The target was a DNA-binding protein from Leuconostoc.

Target sequence: MNKQTNMIVQVEPLAVRRDVLIELLQVSPGTFDRYIRSEPDFPRIQVGSTERYPIDEVRKWLSKHSNN

Starting minibinder sequence: DSLEELSPEERKKFIDFLMTRFNKVLIAELRASGELSPEDLDFIEKHHKVKRDRLLKENGADVDPEEFMQERRRFAEGVIRAKQQ

Modelled complex:
Amino acid sequence: MNKQTNMIVQVEPLAVRRDVLIELLQVSPGTFDRYIRSEPDFPRIQVGSTERYPIDEVRKWLSKHSNN
Amino acid sequence: DSLEELSPEERKKFIDFLMTRFNKVLIAELRASGELSPEDLDFIEKHHKVKRDRLLKENGADVDPEEFMQERRRFAEGVIRAKQQ
């Protein structure tokens, strides 16, 4: 563990708002809500009253779920 | 902001997931509606799987999943209409 990393205000993993993620996925909001966000294990974090979607975890999640 | 596009490989996997998830949801909805016999549901599900596999193989990341889903709903509606006649 690198103690010098603690001197930097931790750069949070890139986590995006819903509308930014929808643009990435190129789907309608309805499609996102019904078929993607509806999955219980779809990556998300709560930031105050809003949901954010950590991009690295979303990419990993998509890779793992493409055939199930 | 700094959101990178999905690679073609990532996009193909996403499309595969979405088409597969859509198929499961559609069949469950049709079964619950009671409008079709188990034989008709099996027909729709098999036709759906053949179409999905062909599109992914031939078009990969270029598949438009929204158009696929709309077309698949129209197909199912056609089967219902034919069986009600």

All structures and outcomes described here were predicted by computation, and none was measured in an experiment.

The first variant combined Glu10Gly and Lys13Ser in the binder's first helix and was a far poorer predicted binder. Glu10 had formed a salt bridge with target Arg59, and Lys13 had rested against target Ser66. The variant could not be placed reliably, perhaps because it lost the charge pair or because glycine destabilizes helices.

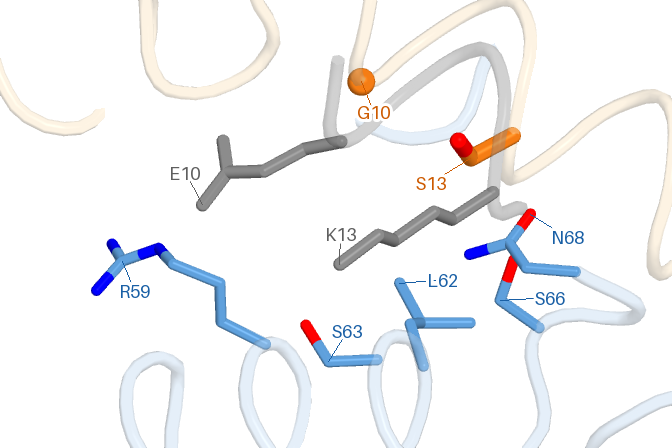
Glu10Gly and Lys13Ser near target Arg59 and Ser66, with old side chains gray, new ones orange and target residues blue. Each close-up shows one of several predicted models, with close polar atoms joined by dashes; some don't hold up in repeat predictions, and the text doesn't count them.

With Leu6Lys in the N-terminal loop and Arg73Lys in the third helix, the modelled interaction became much weaker. Leu6 had touched target Leu24, while Arg73 had hydrogen-bonded to target Tyr35. No dependable complex emerged; placing a charge against leucine may have been costly, but neither substitution was tested alone.

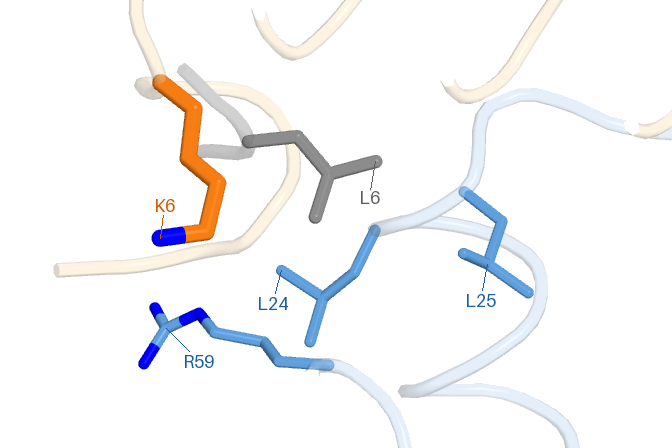
Leu6Lys beside target Leu24, Leu25 and Arg59.

The loop substitution Glu4Leu left predicted binding about the same and was not kept. The new leucine met target Leu14 and Ile55, and a backbone hydrogen bond to target Arg59 passed from binder position 4 to Leu3. Leu3 meanwhile left target Leu24 and Ile55, so the hydrophobic gains and losses may have cancelled.

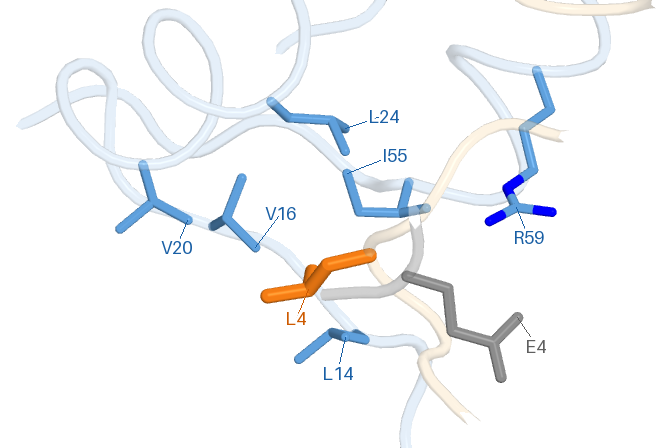
Glu4Leu among target Leu14, Leu24, Ile55 and Arg59.

Arg21Leu, in the first helix, greatly weakened the modelled interaction. Arginine had lain against target Tyr35 while pairing with target Glu39. Leucine offers nonpolar surface but no charge, and the lack of a convincing bound structure suggested that the salt bridge mattered.

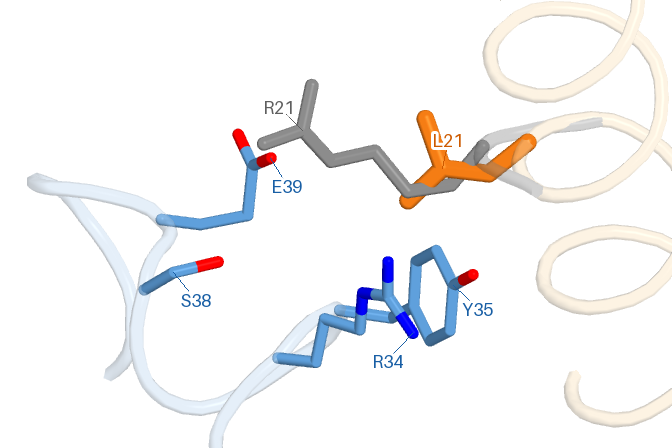
Arg21Leu near target Tyr35 and Glu39.

Lys13Leu gave a better predicted binder, which became the parent sequence. Position 13 still touched target Ser66, while binder Leu6 gained contact with target Leu62, and binder Phe17 with target Ile36 and Glu39. Leucine, which favors helices, may have helped these other side chains settle against the target.

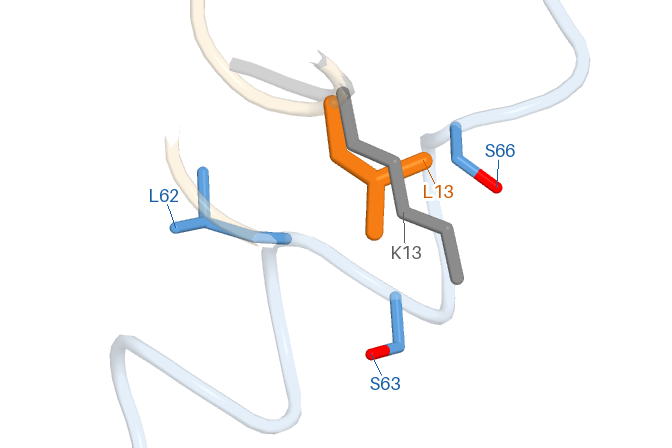
Lys13Leu beside target Leu62, Ser63 and Ser66.

Pairing Arg11Ala in the first helix with Glu66Ile in the third made predicted binding much weaker. Arg11 had hydrogen-bonded to target Gln26 and the backbone of target Leu25, and Glu66 to target Ser28 and Thr31. Neither new side chain can form such bonds, a plausible reason why no clear binding mode remained.

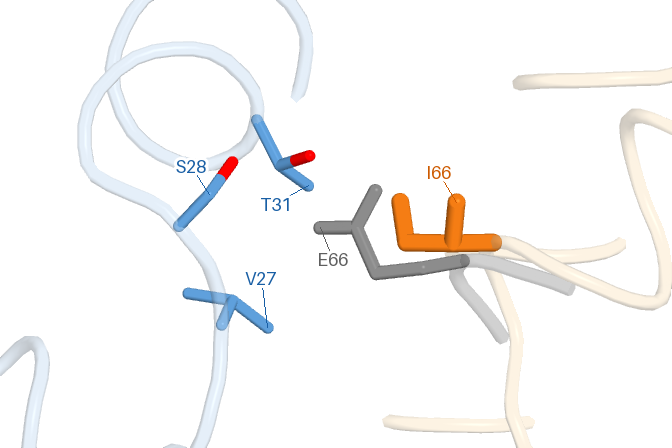
Glu66Ile near target Val27, Ser28 and Thr31.

The variant carrying Glu10Lys and Leu13Ile was a far poorer predicted binder. Isoleucine preserved the contact with target Ser66, but lysine replaced the salt bridge to target Arg59 with two neighboring positive charges. Repulsion was a likely contributor, although isoleucine's lower helix propensity could also have counted.

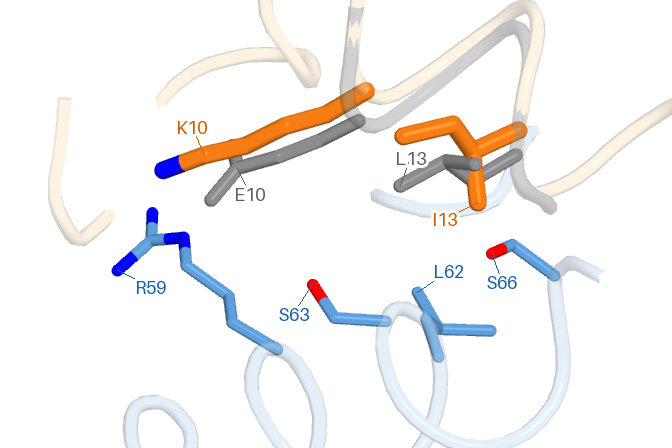
Glu10Lys and Leu13Ile with target Arg59, Leu62 and Ser66.

Glu10Arg alone sharply weakened the modelled interaction. It too set a positive charge beside target Arg59, and the binder's loop lost its backbone hydrogen bond to that residue, along with contacts to target Ile55 and Leu62. This single substitution supported the inference that position 10 needed a negative charge.

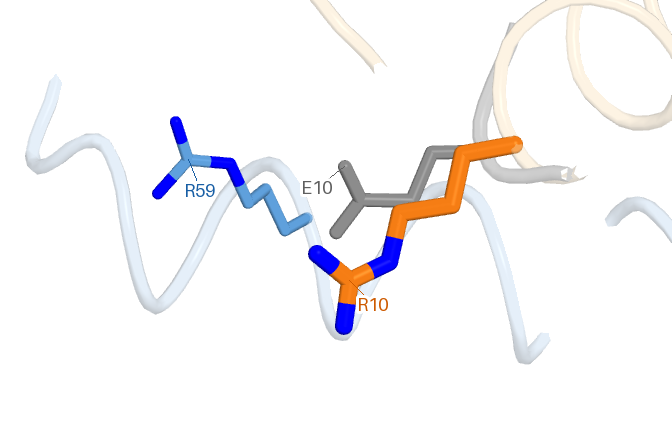
Glu10Arg beside target Arg59.

Leu3His together with Arg21Tyr produced a much poorer predicted binder. Leu3 had nestled against target Leu24 and Ile55, and Arg21 had engaged target Tyr35 and Glu39. The variant's position on the target was uncertain; a more polar loop residue, the missing charge or both may have been responsible.

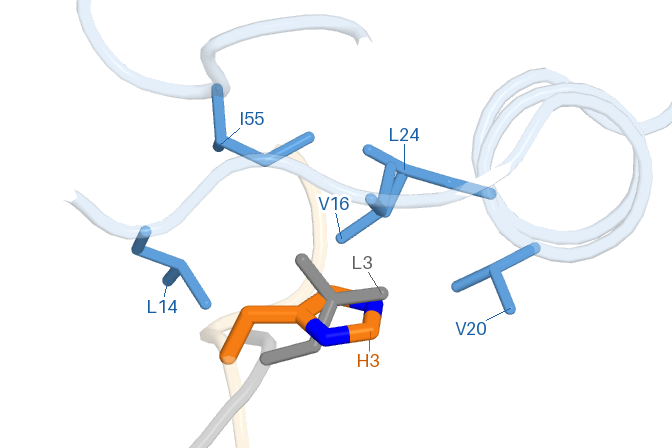
Leu3His among target Val20, Leu24 and Ile55.

With Arg11Met and Leu13Ala, the modelled interaction grew far weaker. Both positions still touched their target partners, Gln26 and Ser66, but arginine's hydrogen bonds disappeared. Binder Leu3 also lost target Ile55, and binder Phe17 lost target Ile36, suggesting looser packing that could not be assigned to either substitution.

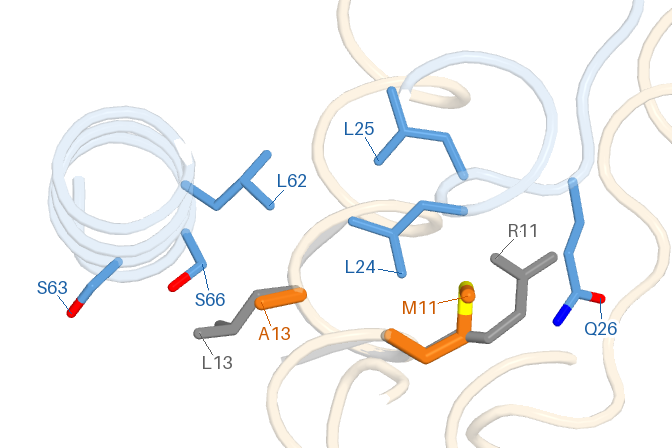
Arg11Met and Leu13Ala near target Leu25, Gln26 and Ser66.

Phe22Leu, in the first helix, caused a large fall in predicted binding. Leucine still reached target Tyr35; elsewhere, binder Leu18 gained target Ile36 and binder Leu6 lost target Leu62. These contacts did not explain so large an effect, though an aromatic ring may suit the tyrosine better.

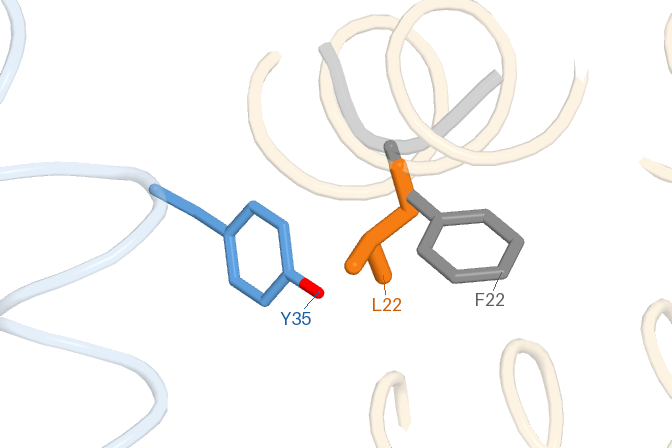
Phe22Leu beside target Tyr35.

Glu4Leu combined with Phe14Leu strengthened the modelled interaction, and both joined Lys13Leu in the parent sequence. Binder Leu4 lay against target Leu14 and Leu24, while binder Glu5 took over the backbone hydrogen bond to target Arg59. In the first helix, the smaller residue at position 14 kept target Leu25 and Leu62 but released Val27 and Ile36, and binder Leu18 picked up the latter. Glu4Leu had been neutral in the starting design, which suggested that Phe14Leu, alone or in combination, allowed a better hydrophobic fit.

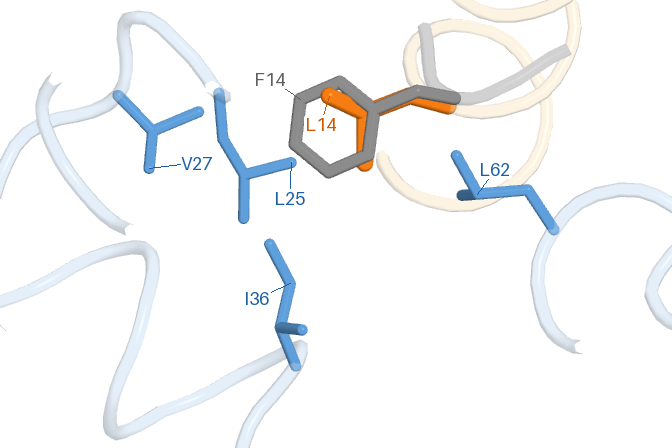
Phe14Leu among target Leu25, Val27, Ile36 and Leu62.

Leu18Val yielded a poorer predicted binder. Valine retained leucine's contacts with target Thr31 and Ile36 and added target Tyr35, so lost contacts did not account for the result. Its shorter, β-branched side chain may have filled the site less well or suited the first helix less.

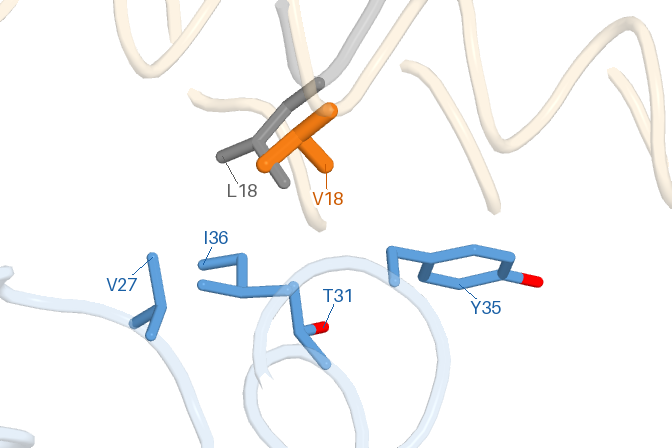
Leu18Val near target Thr31, Tyr35 and Ile36.

Arg11Met with Pro65Ile made a better predicted binder, and both were carried into the parent sequence. Methionine stayed against target Gln26 without arginine's hydrogen bond to the backbone of target Leu25. In the third helix, Ile65 grazed target Val27 where proline had made no consistent contact, and binder Met69 regained target Thr31. Replacing proline may have helped seat that helix, but the two effects were not separated.

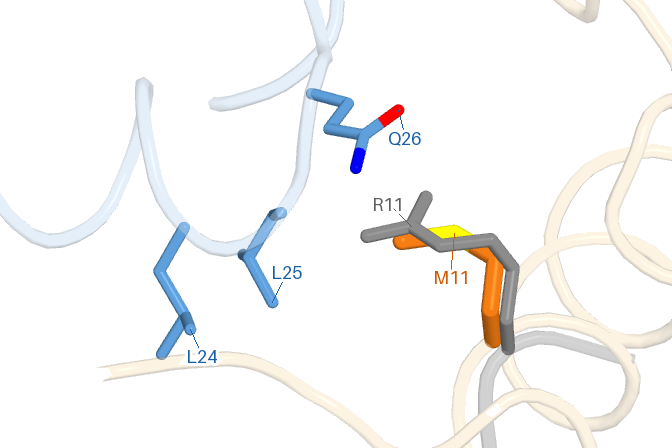
Arg11Met beside target Leu24, Leu25 and Gln26.

When Glu10Lys and Phe22Leu were combined, the modelled interaction became much weaker. The pair removed the acid facing target Arg59 and the ring facing target Tyr35, and no trustworthy arrangement of the complex was found. This agreed with the earlier results at both positions.

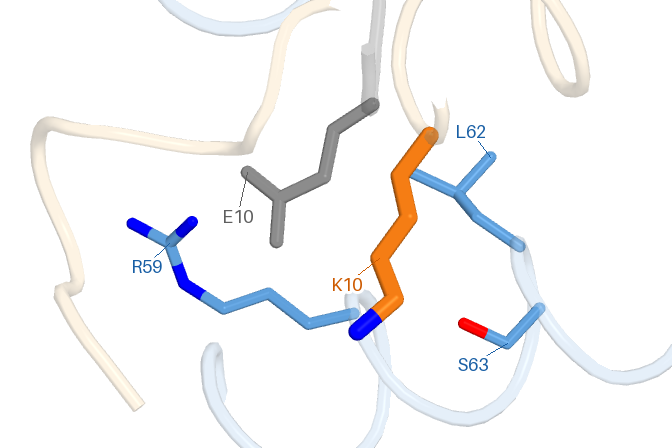
Glu10Lys, overlaid on the parent's pose, near target Arg59, Leu62 and Ser63.

Met11Phe and Arg21Lys left predicted binding essentially unchanged, and the parent sequence was retained. Phenylalanine touched target Leu25 as well as Gln26, while lysine preserved both the contact with target Tyr35 and the salt bridge to target Glu39. Although binder Glu29 lost its pairing with target Arg34, the result suggested that either long, positive side chain could serve at position 21.

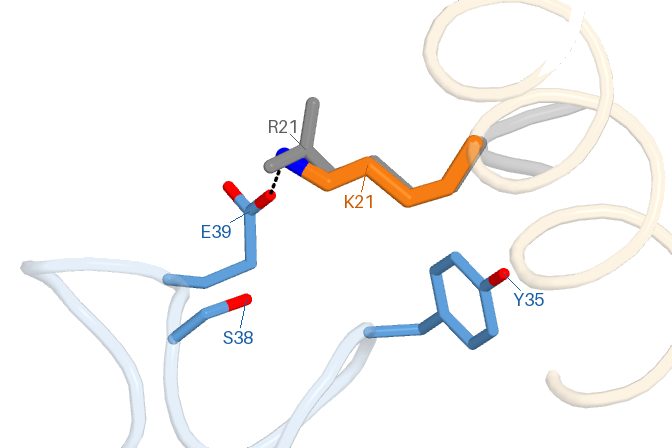
Arg21Lys with target Tyr35, Ser38 and Glu39.

Leu18Arg and Val25Leu, both in the first helix, gave a far poorer predicted binder. Leu18 had sat against target Thr31 and Ile36, and Val25 against target Tyr35. The variant had no well-defined placement, possibly because arginine brought charge into a largely nonpolar site or because the larger residues crowded it.

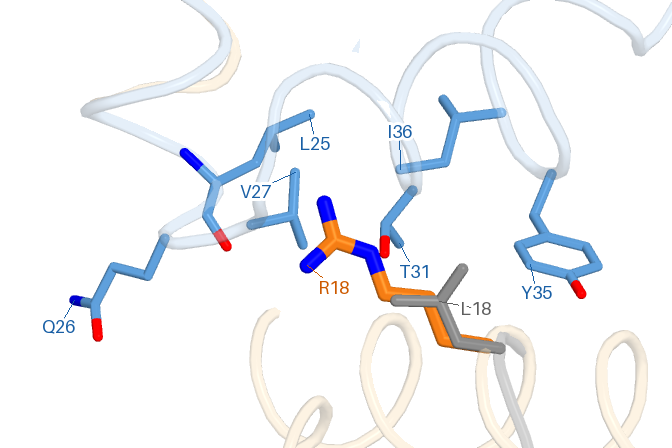
Leu18Arg, overlaid on the parent's pose, among target Thr31, Tyr35 and Ile36.

With Glu10Gln and Leu14Trp, the modelled interaction weakened greatly. Glutamine made no lasting contact in place of the salt bridge to target Arg59. Tryptophan kept target Leu25 and Leu62, reached target Ile36 and Trp61, and hydrogen-bonded to the backbone of target Leu25, yet binder Leu6, Phe17 and Leu18 all lost contacts. The missing charge, the added bulk or both may have outweighed the gains.

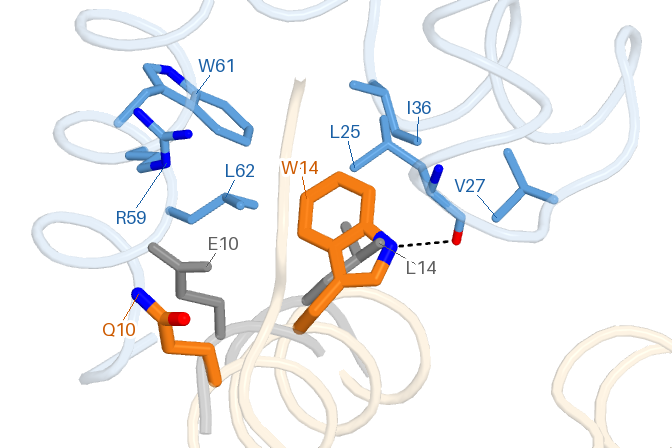
Glu10Gln and Leu14Trp among target Leu25, Ile36, Arg59, Trp61 and Leu62.

The best design overall carried Glu4Leu, Arg11Met, Lys13Leu, Phe14Leu and Pro65Ile, and was a far better predicted binder than the starting design.

Final sequence: DSLLELSPEEMKLLIDFLMTRFNKVLIAELRASGELSPEDLDFIEKHHKVKRDRLLKENGADVDIEEFMQERRRFAEGVIRAKQQ

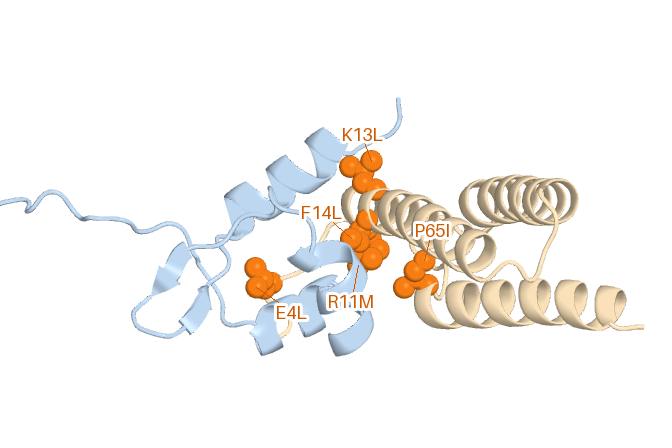
The whole final complex, with the target pale blue, the binder pale orange and side chains that differ from the start as orange spheres.

For this target, the predictions favored a hydrophobic face on the binder's first helix, bordered by complementary charges. The clearest preferences were glutamate at position 10, opposite target Arg59, and arginine or lysine at position 21, opposite target Glu39. Between them, the favored design had leucines at 13, 14 and 18, with Phe17 against target Trp61 and His65. Binder Phe22, Val25 and Met69 gathered around target Tyr35, and binder Glu29 paired with target Arg34. Loop leucines at 4 and 6 covered target Leu24, Ile55 and Leu62, while binder Glu66 hydrogen-bonded to target Ser28 and Thr31. Binder Met11 and Ile65 were favored as a pair.

The predictions argued against a positive charge at binder position 10, an uncharged residue at 21, valine at 18 and leucine at 22. Less certainly, because the substitutions came in pairs, they disfavored polar or charged residues at 3, 6 and 18, tryptophan at 14 and a nonpolar residue at 66.